# Side-chain substitutions in an antibody against a Chloroflexota response regulator

The target is a response regulator transcription factor from Chloroflexota, possibly just one domain of it.

Target sequence: MPATILIVEDHDVVRKSLREWLGAVFPSFDLVEAATGEEAVTLARERPLRAVVMDIGLPQMSGIEATRRIKQAAPATEVVILTIHEGAAYRADATAAGASAYVPKRKMRALLVPTLTALLRTQEESCAAA

The site spans helical residues V13, V14, S17, A88 and M108 to A110, strand residue E9, and loop residues H11, D55, I84 to G87 and K105 to K107. The binder is an antibody Fv, with heavy-chain (HC) and light-chain (LC) variable domains.

Starting design: VH: EVQLVESGGGLIQPGGSLRLSCVVSGFDVELDIMSWIRQAPGKGLEWVSVIWMDDKIYYADSVKGRFTISRDSSQNTLYLQMNSLRAEDTAVYYCARDDNGFNAWGQGTLVTVSS VL: DIQMTQSPSPLSASVGDRVTITCQASQDIGKDLNWYQQKPGKAPKLLIHDTNKLQAGVPSRFSGSGSGTDFTFTISSLQPEDIATYYCQQYDGSSPTFGGGTKVEIK

Predicted complex (target, then binder):
Amino acid sequence: MPATILIVEDHDVVRKSLREWLGAVFPSFDLVEAATGEEAVTLARERPLRAVVMDIGLPQMSGIEATRRIKQAAPATEVVILTIHEGAAYRADATAAGASAYVPKRKMRALLVPTLTALLRTQEESCAAA
Amino acid sequence: EVQLVESGGGLIQPGGSLRLSCVVSGFDVELDIMSWIRQAPGKGLEWVSVIWMDDKIYYADSVKGRFTISRDSSQNTLYLQMNSLRAEDTAVYYCARDDNGFNAWGQGTLVTVSS
Amino acid sequence: DIQMTQSPSPLSASVGDRVTITCQASQDIGKDLNWYQQKPGKAPKLLIHDTNKLQAGVPSRFSGSGSGTDFTFTISSLQPEDIATYYCQQYDGSSPTFGGGTKVEIK
């Protein structure tokens, strides 16, 4: 059963582009989408997630709060914050919520794939062996 | 290959309006962070405005309320609408992609605001 | 806005000299600083991002260092093709700003 990466982003075009990009880079993973923090938390409780790419600026529930709830429900899930916010306070809040990494959208092309690759490398080996 | 080509510059009187265009190829304008940056003759670089892939927009204080950044994904084009132009807006205007720094720039288009 | 103060404002040096340009931010920007080269009549070119990380294809004689408010750009051995104006640029937050530029000339 392939491991799952959840993409959480409220902007439809950005979310679809992330899914296509990450799907091409990580073809052995199942890519799932959510448009809200509430939806992301529900999915994390219903099925195992290997990793989550989480925007902070979501409707109603913030990505920070969604991260906190996902890490409480599934501590093994790696959460990568992907956001326009670059300030130290946002980074500190993300860390306190249990985020595994923090990727500014300004650096997305350079950092997102290497960051995910580092967090996923053991799972990639397991998926390839299966 | 990434290319950015600005157009729409020219001579205008104070109080006038111009719209600058930046046609891009080699990437989708709507999926990147795009900025306008200007350079007055003999002076340094000044950031003007940015539009993020999630449509968040910011302006330098010097142009806020007078300039509007936008894009059209169907034409792969970035725009800068400049209204209420002043002499201090005279500059070469560049469009640039911000991808871990401004790593792709157009050639620039000159705007001259003079009576 | 975060103000960037760059010095020296013009600089003359000989081929082979070590050239140092400094940039000071009005508040702590961590390592969120880039360096650009602009030759006459051309658009700027990104050389260094995140304080000290060279863009692909940039010669190793270029380097950067610093953190917080004080940053340094160095050309270890000035070459004739390095005649240009160099700019620092912060990107802490959503509104970047540039330093005033340093014109490097060969005497």
């Amino acid at each position: 059963m392939p491991a799952t990466i959840l993409i959480v982003e409220d902007h439809d075009v950005v979310r679809k582009s992330l899914r296509e990009w990450l799907g091409a880079v990580f073809p052995s993973f199942d890519l799932v989408e959510a448009a809200t923090g509430e939806e992301a938390v529900t999915l994390a409780r219903e099925r195992p997630l290997r990793a989550v790419v989480m925007d902070i600026g979501l409707p109603q529930m913030s990505g920070i709060e969604a991260t906190r709830r996902i890490k409480q429900a599934a501590p093994a899930t790696e959460v990568v914050i992907l956001t326009i916010h670059e300030g130290a306070a946002y980074r500190a809040d993300a860390t306190a919520a249990g985020a595994s990494a923090y990727v500014p959208k300004r650096k997305m092309r350079a950092l997102l794939v290497p960051t995910l690759t580092a967090l996923l490398r053991t799972q990639e080996e397991s998926c390839a062996a299966a | 290959e990434v290319q950015l080509v600005e157009s729409g510059g020219g001579l205008i009187q104070p109080g006038g309006s111009l719209r600058l265009s930046c046609v891009v190829s080699g990437f989708d304008v709507e999926l990147d962070i795009m900025s306008w940056i200007r350079q007055a003759p003999g002076k340094g670089l000044e950031w003007v405005s940015v539009i993020w892939m999630d449509d968040k927009i910011y302006y330098a204080d010097s142009v806020k309320g007078r300039f509007t950044i936008s894009r059209d994904s169907s034409q792969n084009t970035l725009y800068l609408q400049m209204n209420s132009l002043r002499a201090e807006d005279t500059a070469v205007y560049y469009c640039a992609r911000d991808d871990n720094g401004f790593n792709a720039w157009g050639q620039g288009t000159l705007v001259t605001v003079s009576s | 806005d975060i103000q960037m103060t760059q010095s020296p404002s013009p600089l003359s040096a000989s081929v082979g000299d070590r050239v140092t340009i400094t940039c000071q931010a009005s508040q702590d920007i961590g390592k969120d600083l880039n360096w650009y080269q602009q030759k006459p009549g051309k658009a700027p070119k990104l050389l260094i991002h995140d304080t000290n990380k060279l863009q692909a294809g940039v010669p190793s004689r270029f380097s950067g260092s610093g953190s917080g408010t004080d940053f340094t750009f160095t050309i270890s051995s000035l070459q004739p093709e390095d005649i240009a104006t160099y700019y620092c640029q912060q990107y802490d937050g959503s509104s970047p700003t540039f330093g005033g530029g340093t014109k490097v000339e060969i005497k």

Numbering is sequential along each chain, and binder residues are marked HC or LC. All structures and outcomes here are computed predictions, untested by experiment.

## Step 1: HC L31N

Does the HC L31N variant outperform the starting design?

Prediction: No, it underperforms.

HC L31, in CDR-H1, rests against the target's helical S17. With asparagine, which is similar in size but polar, the model cannot place the binder reliably. A nonpolar contact may matter here, although there is no dependable structure to show it. Leucine stays.

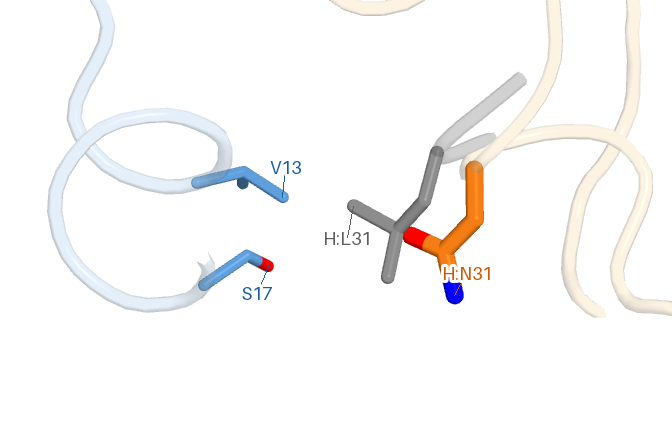
HC L31N near target V13 and S17, with the old side chain gray, the new one orange and target residues blue. Only one of the repeated predictions is pictured each time, with dashes for its possible hydrogen bonds; the text follows the consensus of the predictions, so the two can differ.

## Step 2: HC D98S

How does HC D98S fare against the starting design?

Prediction: It fares far worse.

HC D98, in CDR-H3, lies against target R106 and forms a salt bridge with it. Serine is shorter and uncharged, and the variant has no trustworthy pose. Losing both reach and charge beside the arginine is a plausible cause. Aspartate is retained.

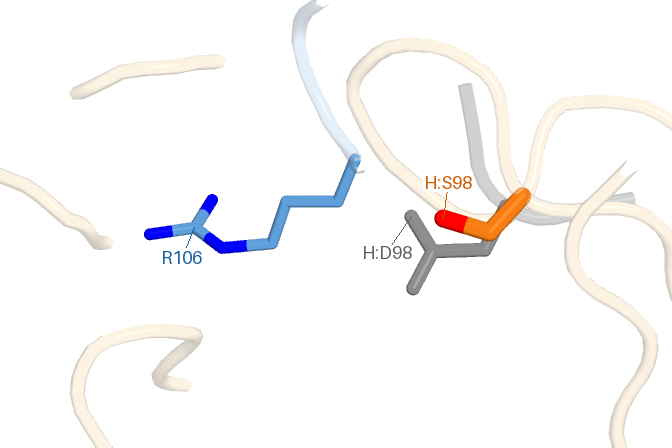
HC D98S beside target R106.

## Step 3: HC W52Y

What does HC W52Y do to binding?

Prediction: It enhances binding.

HC W52, in CDR-H2, packs against target I84 and R106. Tyrosine keeps the I84 contact and hydrogen-bonds to R106, so a smaller ring with a hydroxyl seems to suit this partly nonpolar, partly charged spot. Elsewhere, LC D32 gains a salt bridge to target K107, while HC D54 comes near the like-charged target D55. This variant becomes the best design so far.

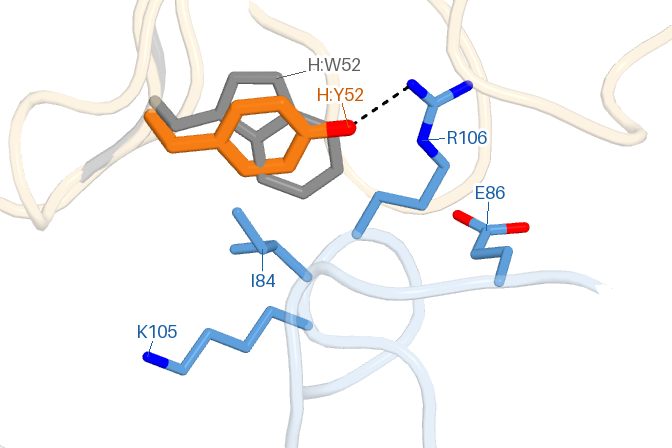
HC W52Y with target I84, E86, K105 and R106.

## Step 4: HC I33D

What does HC I33D do to affinity for the target?

Prediction: It lowers affinity sharply.

HC I33, in CDR-H1, packs against target R106. Aspartate could in principle pair with arginine, but no reliable pose emerges. Arginine also has a hydrocarbon stem, and this position probably needs a nonpolar side chain to pack with. Isoleucine remains.

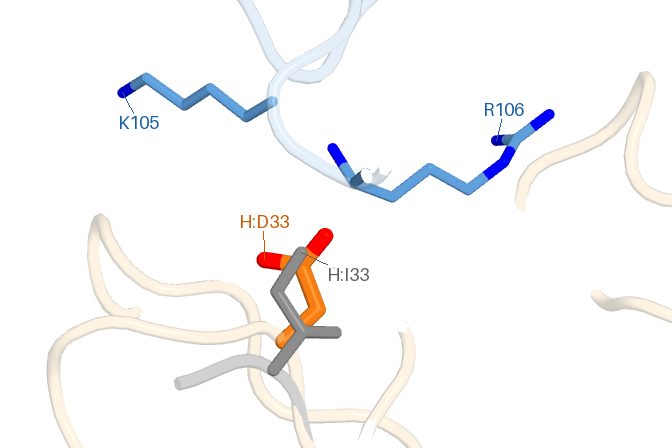
HC I33D near target K105 and R106.

## Step 5: LC I29D

Does LC I29D hurt binding?

Prediction: No, it helps.

LC I29, in CDR-L1, has no consistent contact with the target, and aspartate only grazes target G87 and A88. Nearby, however, LC K31 now leans on target E86, and LC S94 hydrogen-bonds to the backbone of target I84. The benefit may come from the light-chain loops settling against this stretch. The substitution is carried forward.

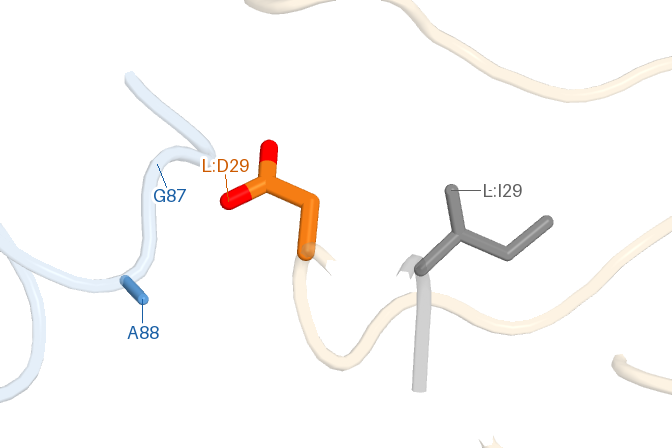
LC I29D near target G87 and A88, with the old binder laid onto the new pose.

## Step 6: HC N100D

Does HC N100D outperform the best design so far?

Prediction: No, the two are on par.

HC N100, in CDR-H3, makes a backbone-to-backbone hydrogen bond with target R106 and packs against target K107. Aspartate preserves both and adds a salt bridge to R106. The cost of stripping water from a charge may offset the new pairing. Asparagine stays.

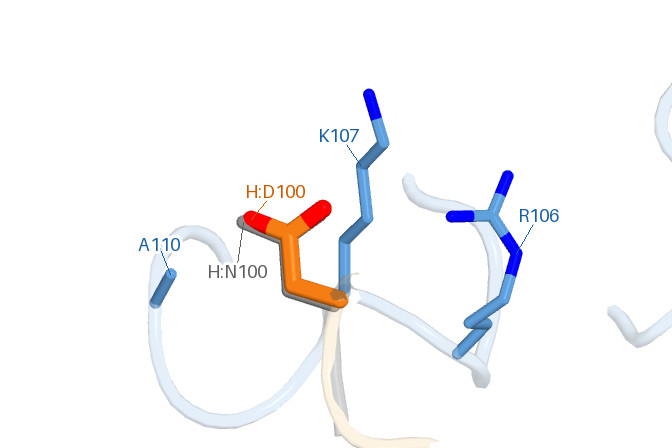
HC N100D with target R106, K107 and A110.

## Step 7: HC L31N

How does HC L31N fare now that HC Y52 and LC D29 are present?

Prediction: It fares worse than the best design so far.

Leucine's packing on target S17 gives way to glancing contacts with target V13, S17 and R109. HC D54 also approaches target E9, another negative charge. Asparagine falls short in both backgrounds, supporting the idea that leucine's nonpolar surface is useful. HC L31 is kept.

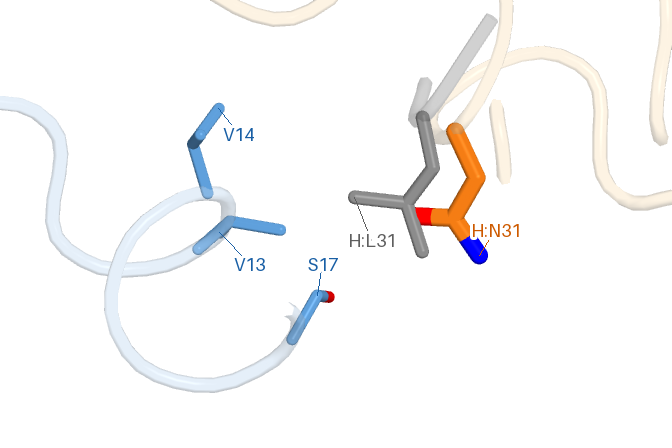
HC L31N with target V13, V14 and S17.

## Step 8: LC D29E

What effect does LC D29E have on binding?

Prediction: It leaves binding about the same.

Glutamate keeps the charge and adds a methylene group. The faint contact with target G87 and A88 disappears, and nothing steady replaces it. This suggests that the gain in step 5 owes little to that direct contact. LC D29 remains.

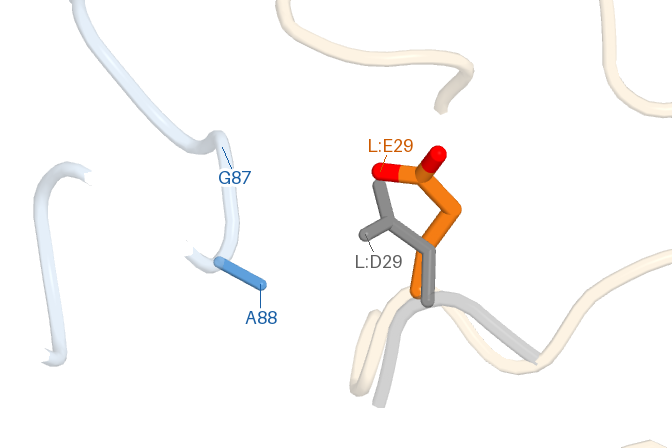
LC D29E near target G87 and A88.

## Step 9: LC Y91I

What does LC Y91I do to affinity?

Prediction: It raises affinity.

In the best design so far, LC Y91 of CDR-L3 packs against target R106. Isoleucine touches both R106 and target E86. LC K31 and the backbone of LC G93 also gain hydrogen bonds to the E86 backbone, although HC D54 moves near the like-charged target E9. The smaller side chain probably lets the target loop nestle closer. This substitution is adopted.

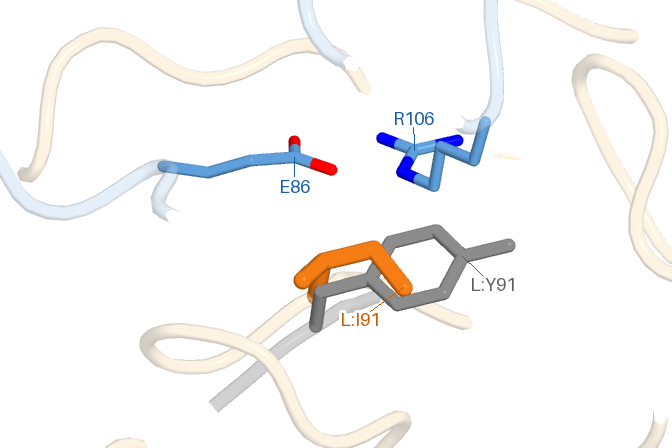
LC Y91I with target E86 and R106.

## Step 10: HC I33N

Does HC I33N hurt binding?

Prediction: Yes, it hurts badly.

Where isoleucine packs against target R106, asparagine merely brushes K105 and R106. The light chain also loses its hydrogen bonds from LC K31 and LC G93 to target E86, and from LC S94 to target I84. Since neutral asparagine and charged aspartate both do poorly, lost nonpolar packing is a likelier explanation than charge alone. HC I33 stays.

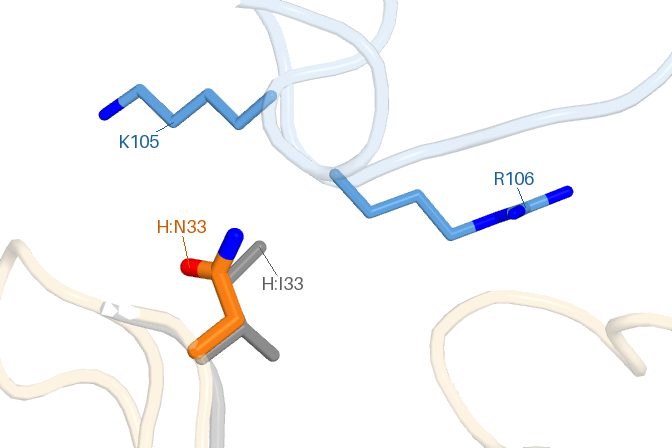
HC I33N near target K105 and R106.

## Step 11: LC G93Y

Does LC G93Y outperform the best design so far?

Prediction: No, it underperforms by a wide margin.

LC G93, in CDR-L3, bonds backbone to backbone with target E86. Tyrosine packs against target I84 and H85 instead. LC K31 loses its hold on E86, and HC L31 loses a backbone hydrogen bond to target R109. That arginine now touches HC D99 and lies near the like-charged HC R97. The bulky ring appears to shift the whole interface, so glycine is retained.

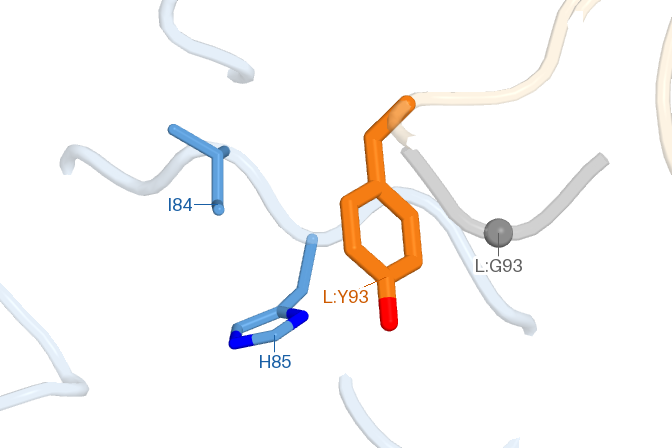
LC G93Y with target I84 and H85, the old binder laid onto the new pose.

## Step 12: HC K56E

How does HC K56E compare with the best design so far?

Prediction: It fares about equally.

HC K56, in CDR-H2, packs against target I84, and so does glutamate. Isoleucine has no charge to pair with, so the contact probably depends on the hydrocarbon portion that both side chains offer. Lysine stays.

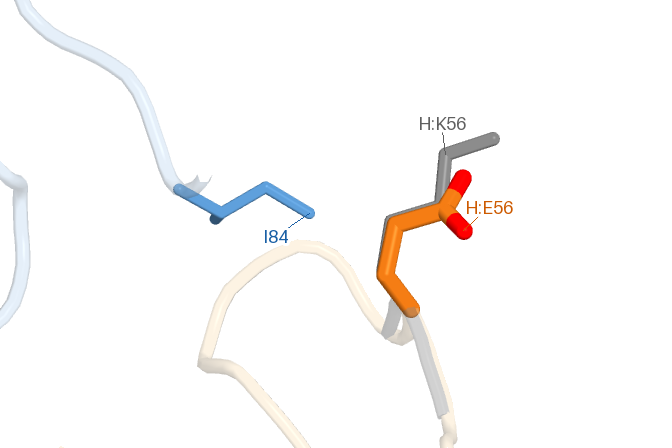
HC K56E beside target I84.

## Step 13: LC K31G

What does LC K31G do to binding?

Prediction: It enhances binding.

LC K31, in CDR-L1, packs against target E86 and hydrogen-bonds to its backbone. Glycine makes no lasting target contact, so the contacts do not explain the gain. Removing a long side chain might relieve crowding or let the loop relax. Glycine is carried forward.

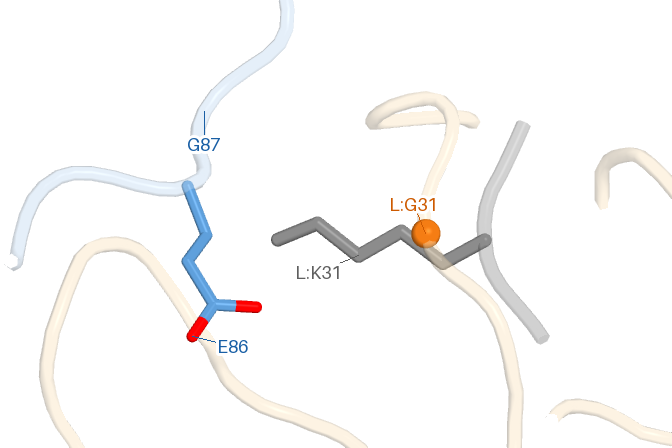
LC K31G near target E86 and G87.

## Step 14: HC Y52T

What does HC Y52T do to affinity?

Prediction: It lowers affinity.

Both tyrosine and threonine pack against target I84. With threonine, HC D98 gains a salt bridge to target R106, but LC G93 and LC S94 lose their hydrogen bonds to the backbone of target E86 and I84, respectively. Threonine may be too small to hold that loop in position, making tyrosine the best fit of the three residues tried. HC Y52 stays.

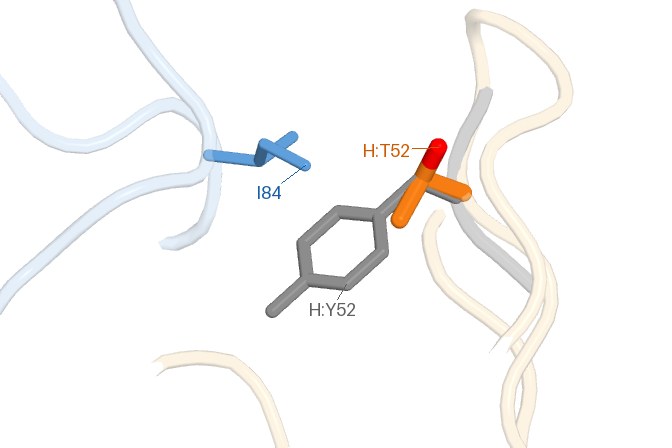
HC Y52T beside target I84.

## The final design

The best design overall comes from step 13 and combines HC W52Y with LC I29D, K31G and Y91I. It is predicted to bind far better than the starting design, and its interface is modelled with confidence.

Final design: VH: EVQLVESGGGLIQPGGSLRLSCVVSGFDVELDIMSWIRQAPGKGLEWVSVIYMDDKIYYADSVKGRFTISRDSSQNTLYLQMNSLRAEDTAVYYCARDDNGFNAWGQGTLVTVSS VL: DIQMTQSPSPLSASVGDRVTITCQASQDDGGDLNWYQQKPGKAPKLLIHDTNKLQAGVPSRFSGSGSGTDFTFTISSLQPEDIATYYCQQIDGSSPTFGGGTKVEIK

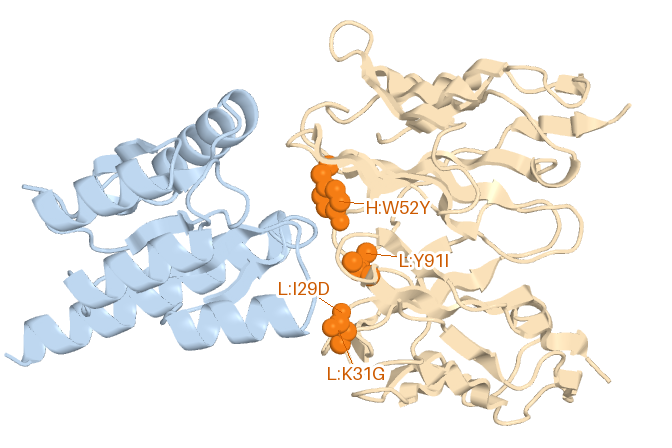
The final complex, with the target pale blue, the binder pale orange and side chains that differ from the start shown as orange spheres.

## What this target wants from a binder

The predictions favor close packing around target R106, with nonpolar isoleucines at HC 33 and LC 91. Aspartate is preferred to serine at HC 98, even though it only packs against R106 in the final model. HC 100 supplies a backbone bond with either asparagine or aspartate. Acidic residues meet the neighboring positive charges: HC D32 and HC D99 pair with target R109, LC D32 and LC D50 with target K107, and HC D54 with target K105. These pairings are not tested by substitution.

Along the target's I84 to A88 stretch, the predictions favor tyrosine at HC 52 and room for backbone hydrogen bonds, made in the final model by LC D29, LC G93 and LC S94. Glycine suits LC 31 and LC 93, either acidic residue serves at LC 29, and HC 56 tolerates either charge.

The predictions argue against polar replacements for HC L31 or HC I33, a small residue at HC 52 and bulk at LC 93. An added salt bridge or packing contact does not by itself improve predicted binding, particularly when backbone hydrogen bonds are lost along the way.